Nanobody mutants against a strand-and-loop face of serine hydroxymethyltransferase

The surface this binder covered was a patch of neighboring strands and the loops beside them, mixing acidic, polar and greasy side chains. It belonged to a sequence annotated as serine hydroxymethyltransferase, from an unclassified Bosea bacterium, and possibly only one domain of it. The binder was a nanobody, a single antibody domain that reaches its target mainly through three loops, CDR1 to CDR3. Everything here, structures and outcomes alike, was computed by a structure prediction model, and no experiment has tested it.

Target sequence: MPDKQAIEIPVVRVASVEVSGDPTHDSLITFSTEADTDVVLRLPPTVVAELEALLARASLEQAKRLPKQ
Starting nanobody: EVQLLESGGGLVQPGGSLRLSCAASGRTFSIKRMGWFRQAPGKGREFVATIVWSGGTTYYGDSVKGRFTISRDNSKNTAYLQMNSLRAEDTAVYYCAATTEYPYYLDAADSYDYWGQGTQVTVSS

Predicted starting complex, target first:
């Protein structure tokens, strides 16, 4: 099988996060871009949980590198 | 304000098809989402489908996924619900709904501020 190609999409903000009242259903995250089109990601609940955990970890790692005053 | 008018309901046999329309008027430039809910006798309103007005991203309730298709025509300010493979349990009053804010819960009736009068769909042999 051919290797996957990555797509880089420059985003400028998180425009919305929309969820279902049923926690087993997908969530939608909309990112705005400077172009004429926005990006929508459809995330199953397990992916939402993984994203949350990875972002929290990344934030902790960055905090260790900030200068102390 | 936004006004919504449904059309296309009627009587159809099981396995049949219907297309509902929802025409929006008023401050239609403010609309973020349009959707469909339905209410069978003695039941609460059930989420059917919703679409992002500007981008066309769709979302479906479990009971209709694969059988119903929501779409829109921005030039006519109209949303459509194509209903295929209809079953007796699809019998209900179908309501068009709209919101001018992206809702936190996209499938909750309380997230939609504007409602049509409803159109009856009856699936019976």
């Amino acid at each position: 099988m051919p290797d996957k190609q990555a797509i880089e999409i420059p985003v400028v903000r998180v425009a919305s996060v929309e969820v279902s009242g049923d926690p087993t259903h997908d969530s939608l995250i909309t990112f705005s871009t400077e172009a004429d089109t926005d990006v929508v990601l459809r995330l199953p609940p397990t992916v939402v949980a993984e994203l949350e955990a990875l972002l929290a970890r990344a934030s902790l790692e960055q905090a260790k590198r900030l200068p102390k005053q | 304000e936004v006004q919504l008018l449904e059309s296309g309901g009627g009587l159809v046999q099981p396995g049949g098809s219907l297309r509902l329309s929802c025409a929006a008027s008023g401050r239609t430039f403010s609309i973020k989402r349009m959707g469909w809910f339905r209410q069978a006798p003695g039941k609460g309103r059930e989420f059917v489908a919703t679409i992002v007005w500007s981008g066309g991203t769709t979302y479906y309730g479990d009971s209709v996924k694969g059988r119903f298709t929501i779409s829109r025509d921005n030039s006519k300010n109209t949303a459509y619900l194509q209903m295929n493979s209809l079953r007796a349990e699809d019998t209900a009053v179908y309501y068009c709904a709209a919101t001018t804010e992206y809702p936190y819960y996209l499938d909750a009736a309380d997230s939609y501020d504007y409602w049509g009068q409803g159109t009856q769909v009856t699936v019976s042999s």

Residues were numbered sequentially along each chain, not by an antibody scheme. In the starting model, the nanobody's Arg33, in CDR1, formed a salt bridge with target Glu18. In CDR2, Tyr59 lay against target Asp26 and Leu28 and hydrogen-bonded to the backbone of Asp26, while the backbone of Thr58 bonded to target Arg42. CDR3 supplied the rest: Tyr102, Tyr104, Tyr105, Leu106 and Asp107 ran along target residues Ser16 to Gly21, with Leu106 also reaching Leu28. Just outside the loops, the nanobody's Asp62 hydrogen-bonded to target His25 but sat near Asp22, another negative charge. This design was the first reference.

1. The first mutant carried one mutation, L106F, in CDR3. Leu106 had nestled against target Glu18 and Leu28, and its backbone had paired with the backbone of Val19. The result was a predicted loss. The model gave no trustworthy placement for Phe106, so there were no new contacts to read. A plausible reason is size: the aromatic ring is bulkier than leucine's side chain. The reference stayed as it was.

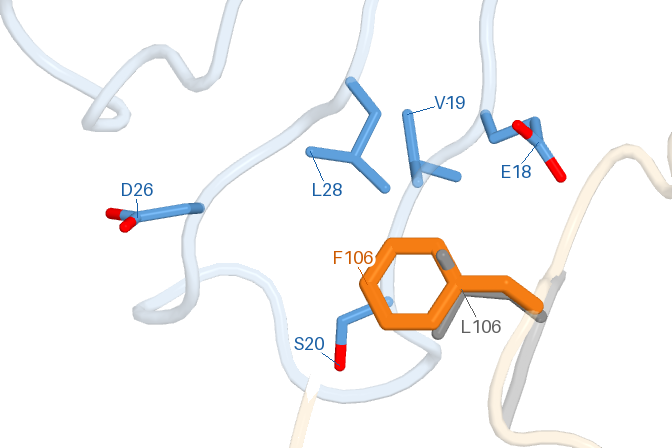
Close-up of L106F, with the old side chain in gray, the new one in orange, and target residues including Glu18, Val19 and Leu28 in blue. These views use one predicted model apiece and draw its polar contacts as dashes; the discussion ignores those that don't recur across predictions.

2. The next mutant paired T58I in CDR2 with D107N in CDR3. Thr58 had used its backbone to reach target Arg42; Asp107 had hydrogen-bonded to Ser20 and to the backbone of Gly21. Together the mutations brought a large predicted loss, and the reference was kept. Neither new residue could be placed with confidence. Asparagine is polar like aspartate but uncharged, which may have mattered, though the pairing leaves the blame unassigned.

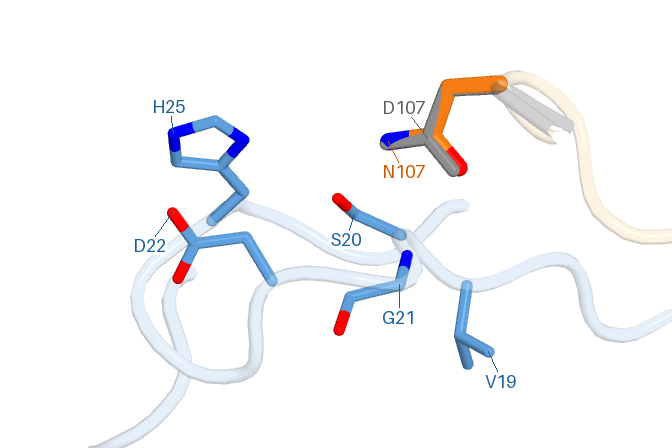
Close-up of D107N, laid onto the earlier design's pose, near target Ser20, Gly21 and His25.

3. Here Y104P and L106E came together, both in CDR3. Tyr104 had rested on target Val19 and paired with it backbone to backbone; Leu106 had made the same kind of backbone pairing while touching Glu18 and Leu28. The pair gave a large predicted loss, so neither mutation was carried forward. Again the model offered no reliable pose. Glu106 would have put a negative charge where leucine had met Glu18, a likely problem, but the share due to Pro104 is unknown.

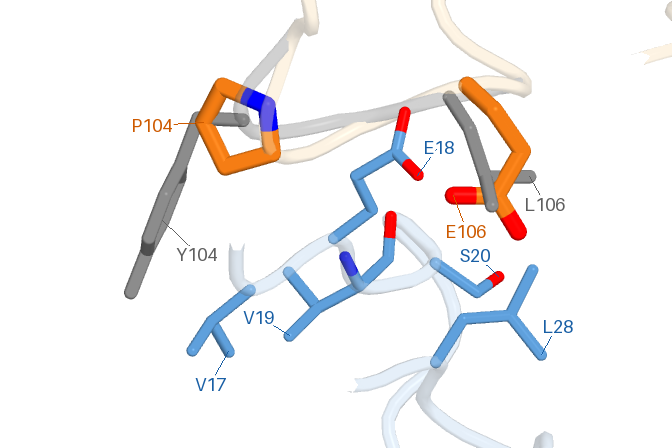
Close-up of L106E and Y104P, laid onto the earlier design's pose, near target Glu18, Val19 and Leu28.

4. This mutant combined V52R and T58E, both in CDR2. Val52 had no steady contact with the target, and Thr58 offered only its backbone bond to Arg42. The outcome was a predicted gain, and both mutations entered the reference. Arg52 now formed a salt bridge with target Glu18, hydrogen-bonded to Ser16 and lay against Thr30. Glu58 kept the same backbone bond, and the nanobody's Asp62 no longer sat close to Asp22. The new contacts point to Arg52's positive charge beside Glu18, though the two mutations were not separated.

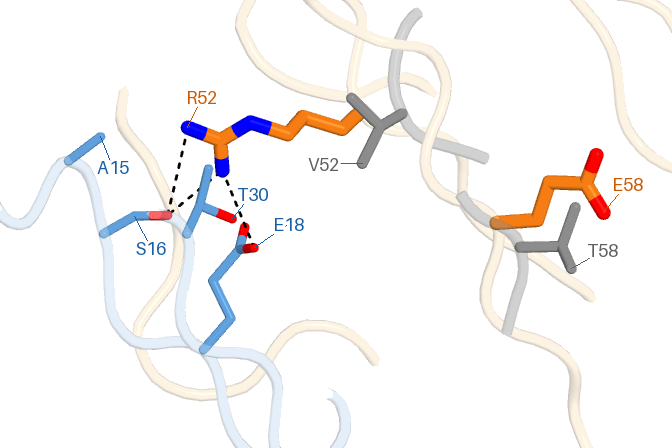
Close-up of V52R and T58E, with target Ser16, Glu18 and Thr30.

5. The single mutation Y59L followed, at the end of CDR2. Tyr59 had covered target Asp26 and Leu28 and hydrogen-bonded to the backbone of Asp26. The model returned a large predicted loss, and the reference did not move. Leu59 had no dependable pose. Leucine is greasy enough for Leu28, but it has neither an aromatic ring nor a group that can hydrogen-bond to Asp26, which probably counted against it.

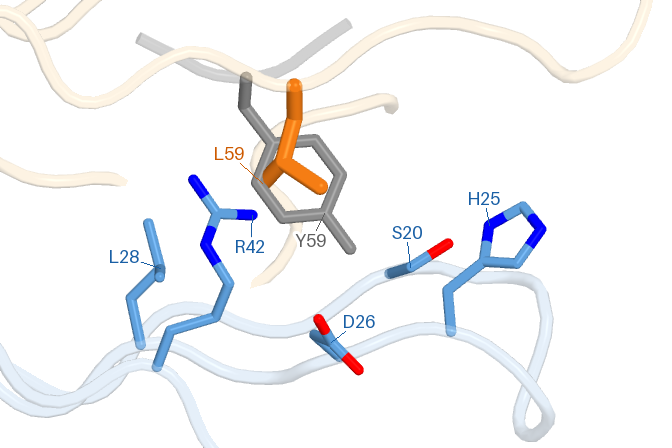
Close-up of Y59L, with target Asp26, Leu28 and Arg42.

6. Y105I, in CDR3, was also tested alone. Tyr105 had spread over target Val19, Ser20 and Gly21. This swap gave a predicted gain, and Ile105 joined the reference. Yet Ile105 made only light contact with those three residues. Nearby, the nanobody's Leu106 shifted its side-chain contact from Leu28 to Val19, and Tyr104 lost its side-chain contact with Val19. The contacts do not explain the improvement.

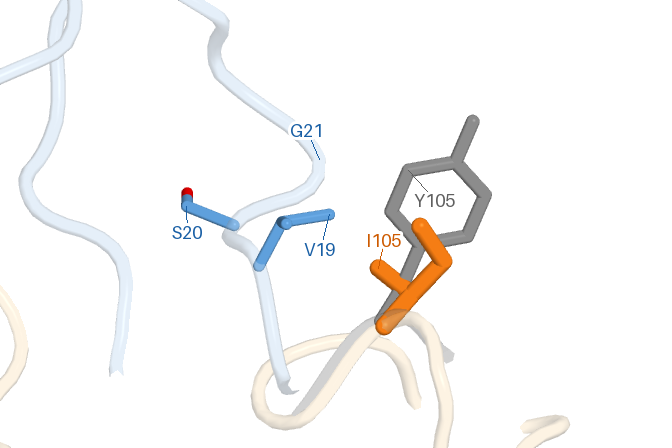
Close-up of Y105I, with target Val19, Ser20 and Gly21.

7. R33I in CDR1 was joined with D107Y in CDR3. Arg33 had held target Glu18 through a salt bridge and close contact, and Asp107 had bonded to Ser20 and the backbone of Gly21. A large predicted loss followed, and the reference stood. Neither replacement settled into a credible position. Both mutations removed a charge, and Ile33 could not have answered Glu18, but the test does not say which change hurt more.

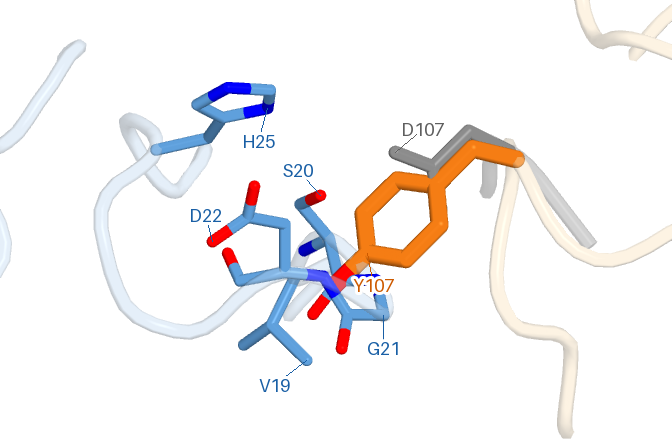
Close-up of D107Y, laid onto the earlier design's pose, near target Ser20, Gly21 and His25.

8. The next mutant carried E58D and L106Y. Glu58 had contributed its backbone bond to target Arg42, and Leu106 had touched Glu18 and Val19 while pairing with the backbone of Val19. This was another large predicted loss, leaving the reference intact. Asp58 kept the backbone bond. Tyr106 kept Leu106's contacts and even added some, touching Ser20 and hydrogen-bonding to the backbone of Asp26. Meanwhile the nanobody's Arg52 left Ser16 and Glu18 for a salt bridge with Asp38. The larger side chain at 106 may have displaced that arginine.

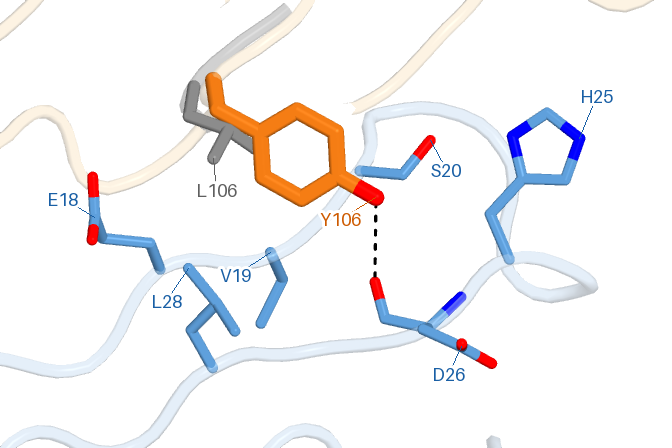
Close-up of L106Y, with target Glu18, Ser20 and Asp26.

9. R33D was combined with Y104F. Arg33 had its salt bridge with target Glu18; Tyr104 had its backbone pairing with Val19. The pair produced a large predicted loss and was not kept. Phe104 preserved the backbone pairing, but Asp33 now sat near Glu18 with the same charge. Arg52 also gave up its bond to Ser16 and its contact with Thr30's surface, though it hydrogen-bonded to Thr30 instead. Repulsion between Asp33 and Glu18 is the likeliest reason, with Phe104's part unresolved.

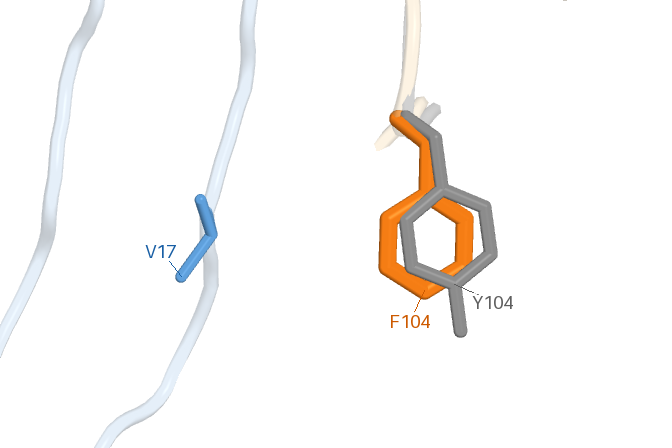
Close-up of Y104F, with target Val17.

10. Y59R put a positive charge where Tyr59 had covered target Asp26 and Leu28 and bonded to the backbone of Asp26. Tested alone, it gave a large predicted loss, and Tyr59 remained in the reference. Arg59 did keep the bond to Asp26's backbone and the contact with Leu28. It also came close to target Arg42, and the nanobody's Glu58 lost its backbone bond to that same residue. Two positive charges side by side probably disfavored the arrangement.

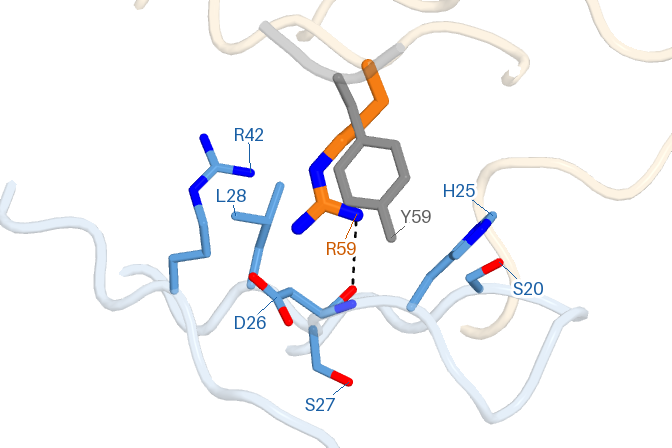
Close-up of Y59R, with target Asp26, Leu28 and Arg42.

11. R33S was a single mutation in CDR1, replacing the arginine that bridged to target Glu18. It led to a large predicted loss, and Arg33 stayed. The model gave no firm pose for Ser33. Serine is short and uncharged, so it could not have rebuilt a salt bridge with Glu18, and this time no second mutation clouded the reading.

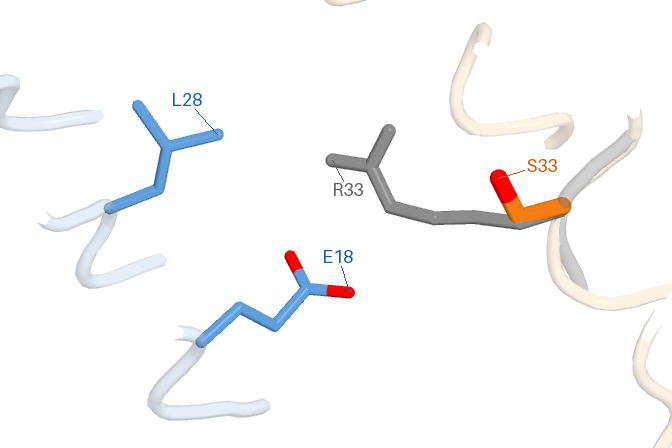
Close-up of R33S, laid onto the earlier design's pose, near target Glu18 and Leu28.

12. S54I in CDR2 came with D107E in CDR3. Ser54 had only brushed target Asp38, whereas Asp107 had bonded to Ser20 and the backbone of Gly21. The mutant showed a large predicted loss and was set aside. No reliable contacts emerged for either residue. Glutamate keeps aspartate's charge but is longer, so a tight fit at 107 may be involved; Ile54 could equally have contributed.

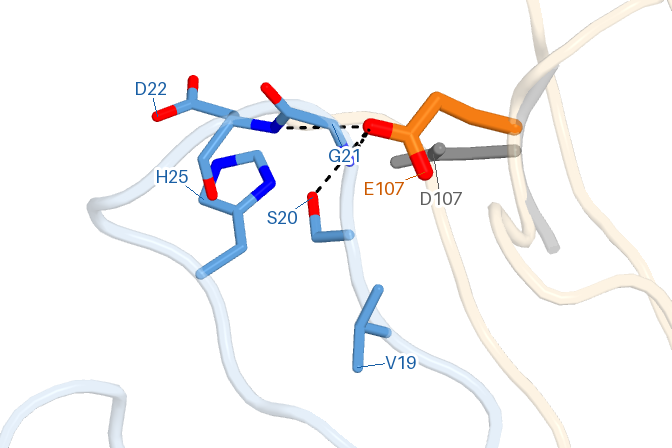
Close-up of D107E, with target Ser20, Gly21 and His25.

13. R52Y was paired with P103V. Arg52 had its salt bridge with target Glu18, its bond to Ser16 and its contact with Thr30, while Pro103 had only grazed Val17 and Glu18. The outcome was a predicted loss, and the reference was unchanged. Tyr52 hovered near several residues, Glu18 and Asp38 among them, without a firm hold on any. Val103 touched its neighbors as lightly as proline had. Losing the positive charge beside Glu18 is the probable cause.

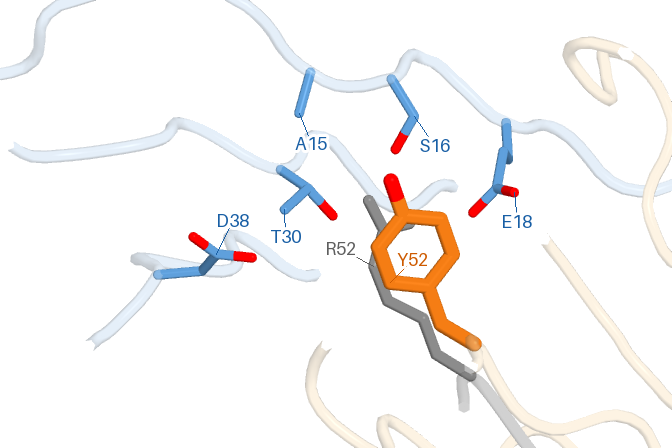
Close-up of R52Y, with target Ser16, Glu18, Thr30 and Asp38.

14. L106F was tried again, now on a reference containing Arg52, Glu58 and Ile105. Leu106 had touched target Glu18 and Val19 and paired with Val19's backbone. In this setting the mutation caused a large predicted loss, so leucine stayed. Phe106 was placed this time: it kept those contacts and added Ser20. But Arg52 let go of Ser16, Glu18 and Thr30 and bridged to Asp38 instead. As with Tyr106, the bulkier ring may have pushed Arg52 off its site.

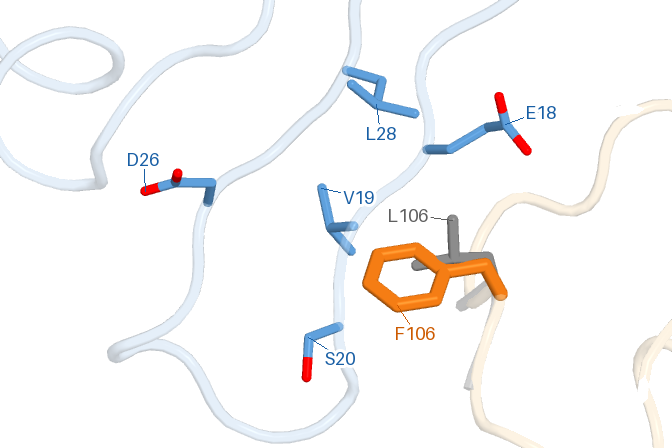
Close-up of L106F, with target Glu18, Val19, Ser20 and Leu28.

15. R52Y then appeared alone, replacing the arginine that bridged to target Glu18, bonded to Ser16 and lay on Thr30. It gave a predicted loss, and Arg52 was retained. Tyr52 managed hydrogen bonds to both Glu18 and Thr30, and the nanobody's Thr57 moved against Val40. A tyrosine can hydrogen-bond to Glu18 but cannot offset its charge, which probably explains the shortfall.

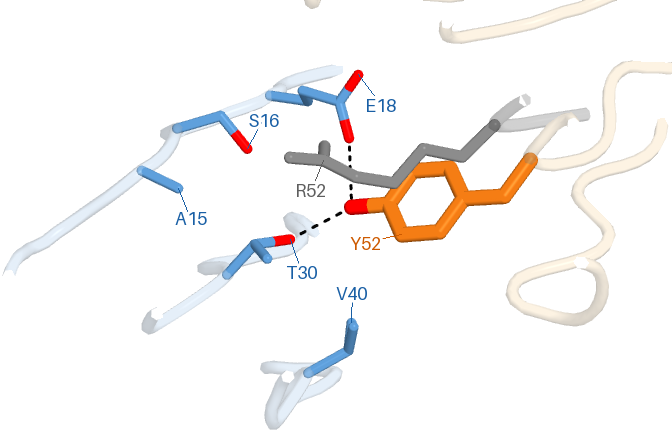
Close-up of R52Y, with target Glu18, Thr30 and Val40.

16. S54R was combined with Y104T. Ser54 had barely met target Asp38, and Tyr104 had contributed its backbone pairing with Val19. The result was a predicted gain, and both mutations were carried forward. Arg54 formed a salt bridge with Asp38, lay against it, and hydrogen-bonded to the backbone of Asp36. Thr104 kept the backbone pairing. A positive charge suits this acidic loop, so Arg54 is a reasonable source of the gain, but the mutations were never tested apart.

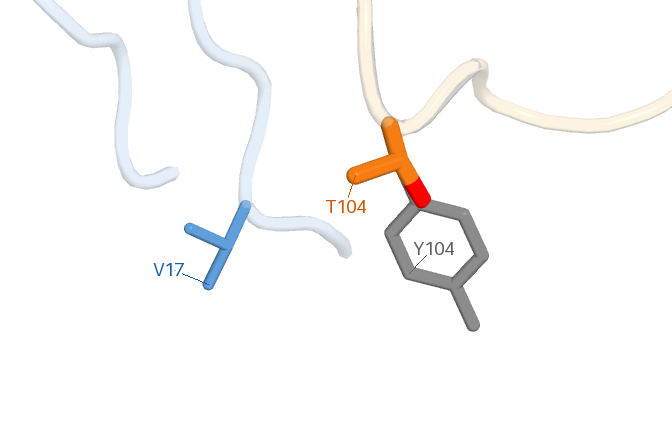
Close-up of Y104T, with target Val17.

17. E58Y and T104F were introduced together. Both old residues had touched the target through their backbones, Glu58 at Arg42 and Thr104 at Val19. The mutant showed a predicted loss, and the reference held. Both backbone bonds survived, and the nanobody's Tyr59 and Tyr102 gained contacts with Ser20 and Glu18. Arg52, however, lost its hold on Ser16, Glu18 and Thr30. That loss fits the outcome, though which new aromatic residue caused it is unclear.

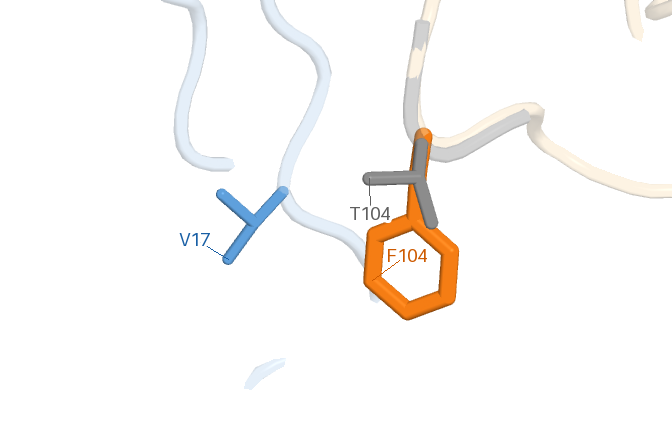
Close-up of T104F, with target Val17.

18. L106Y was tested alone on the reference that now held Arg54. Leu106 had again been touching target Glu18 and Leu28, with its backbone paired to Val19. The change brought a large predicted loss and was dropped. Tyr106 reached Ser20 and bonded to the backbone of Asp26, yet Arg52 swapped Glu18 for Asp38 and Arg33 lost its close contact with Glu18. The larger side chain seems to have gained its own contacts at the arginines' expense.

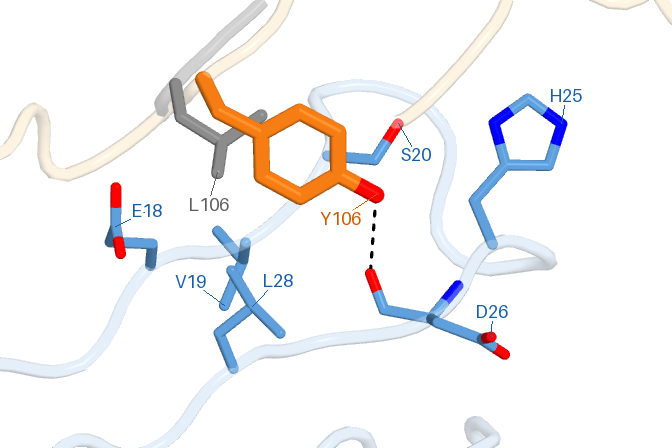
Close-up of L106Y, with target Glu18, Ser20 and Asp26.

19. R33G was joined with Y59R. Arg33 had bridged to target Glu18, and Tyr59 had covered Asp26 and Leu28 while bonding to Asp26's backbone. The pair gave a large predicted loss, and the reference was left alone. Neither residue had a pose worth interpreting. Glycine has no side chain with which to answer Glu18, a likely part of the problem, with Arg59 a possible second part.

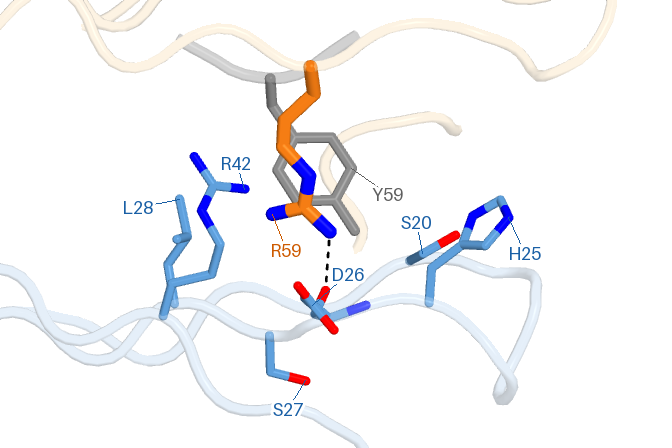
Close-up of Y59R, with target Asp26, Leu28 and Arg42.

The overall best was therefore the mutant that added S54R and Y104T to the earlier V52R, T58E and Y105I. Against the starting nanobody it showed a large predicted gain, with moderate confidence in the modelled interface.

Final nanobody: EVQLLESGGGLVQPGGSLRLSCAASGRTFSIKRMGWFRQAPGKGREFVATIRWRGGTEYYGDSVKGRFTISRDNSKNTAYLQMNSLRAEDTAVYYCAATTEYPTILDAADSYDYWGQGTQVTVSS

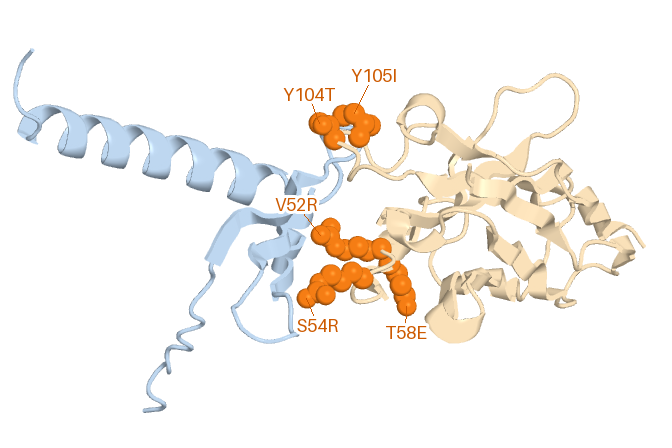
The whole final complex, with the target in pale blue, the binder in pale orange, and the side chains that differ from the start as orange spheres.

What did this target want from a binder? Above all, the predictions favored positive charge facing its acidic residues. Arg33 opposite Glu18 was the clearest case: every replacement came with a large predicted loss, including serine on its own. Arg52 served the same glutamate, and tyrosine there was worse even when tested alone. Arg54, facing Asp36 and Asp38, looked favorable, but it arrived together with Thr104.

Position 59 called for tyrosine, an aromatic side chain that could also hydrogen-bond; leucine and arginine each failed alone, and a positive charge there risked crowding target Arg42. Position 106 called for leucine, compact and greasy. Phenylalanine and tyrosine were predicted to be worse, and wherever their poses could be read, Arg52 had left Glu18. Extra contacts made by a new side chain were thus no guarantee of a better design.

Asp107 is best kept, since asparagine, tyrosine and glutamate all accompanied large predicted losses, although each had a partner mutation. Isoleucine was preferred to tyrosine at 105 for reasons the contacts do not show. Positions 58 and 104 met the target through their backbones, and those bonds usually survived a change of side chain; which side chain is best at either remains open. The things to avoid were a negative charge near Glu18, a positive one near Arg42, and bulk at 106.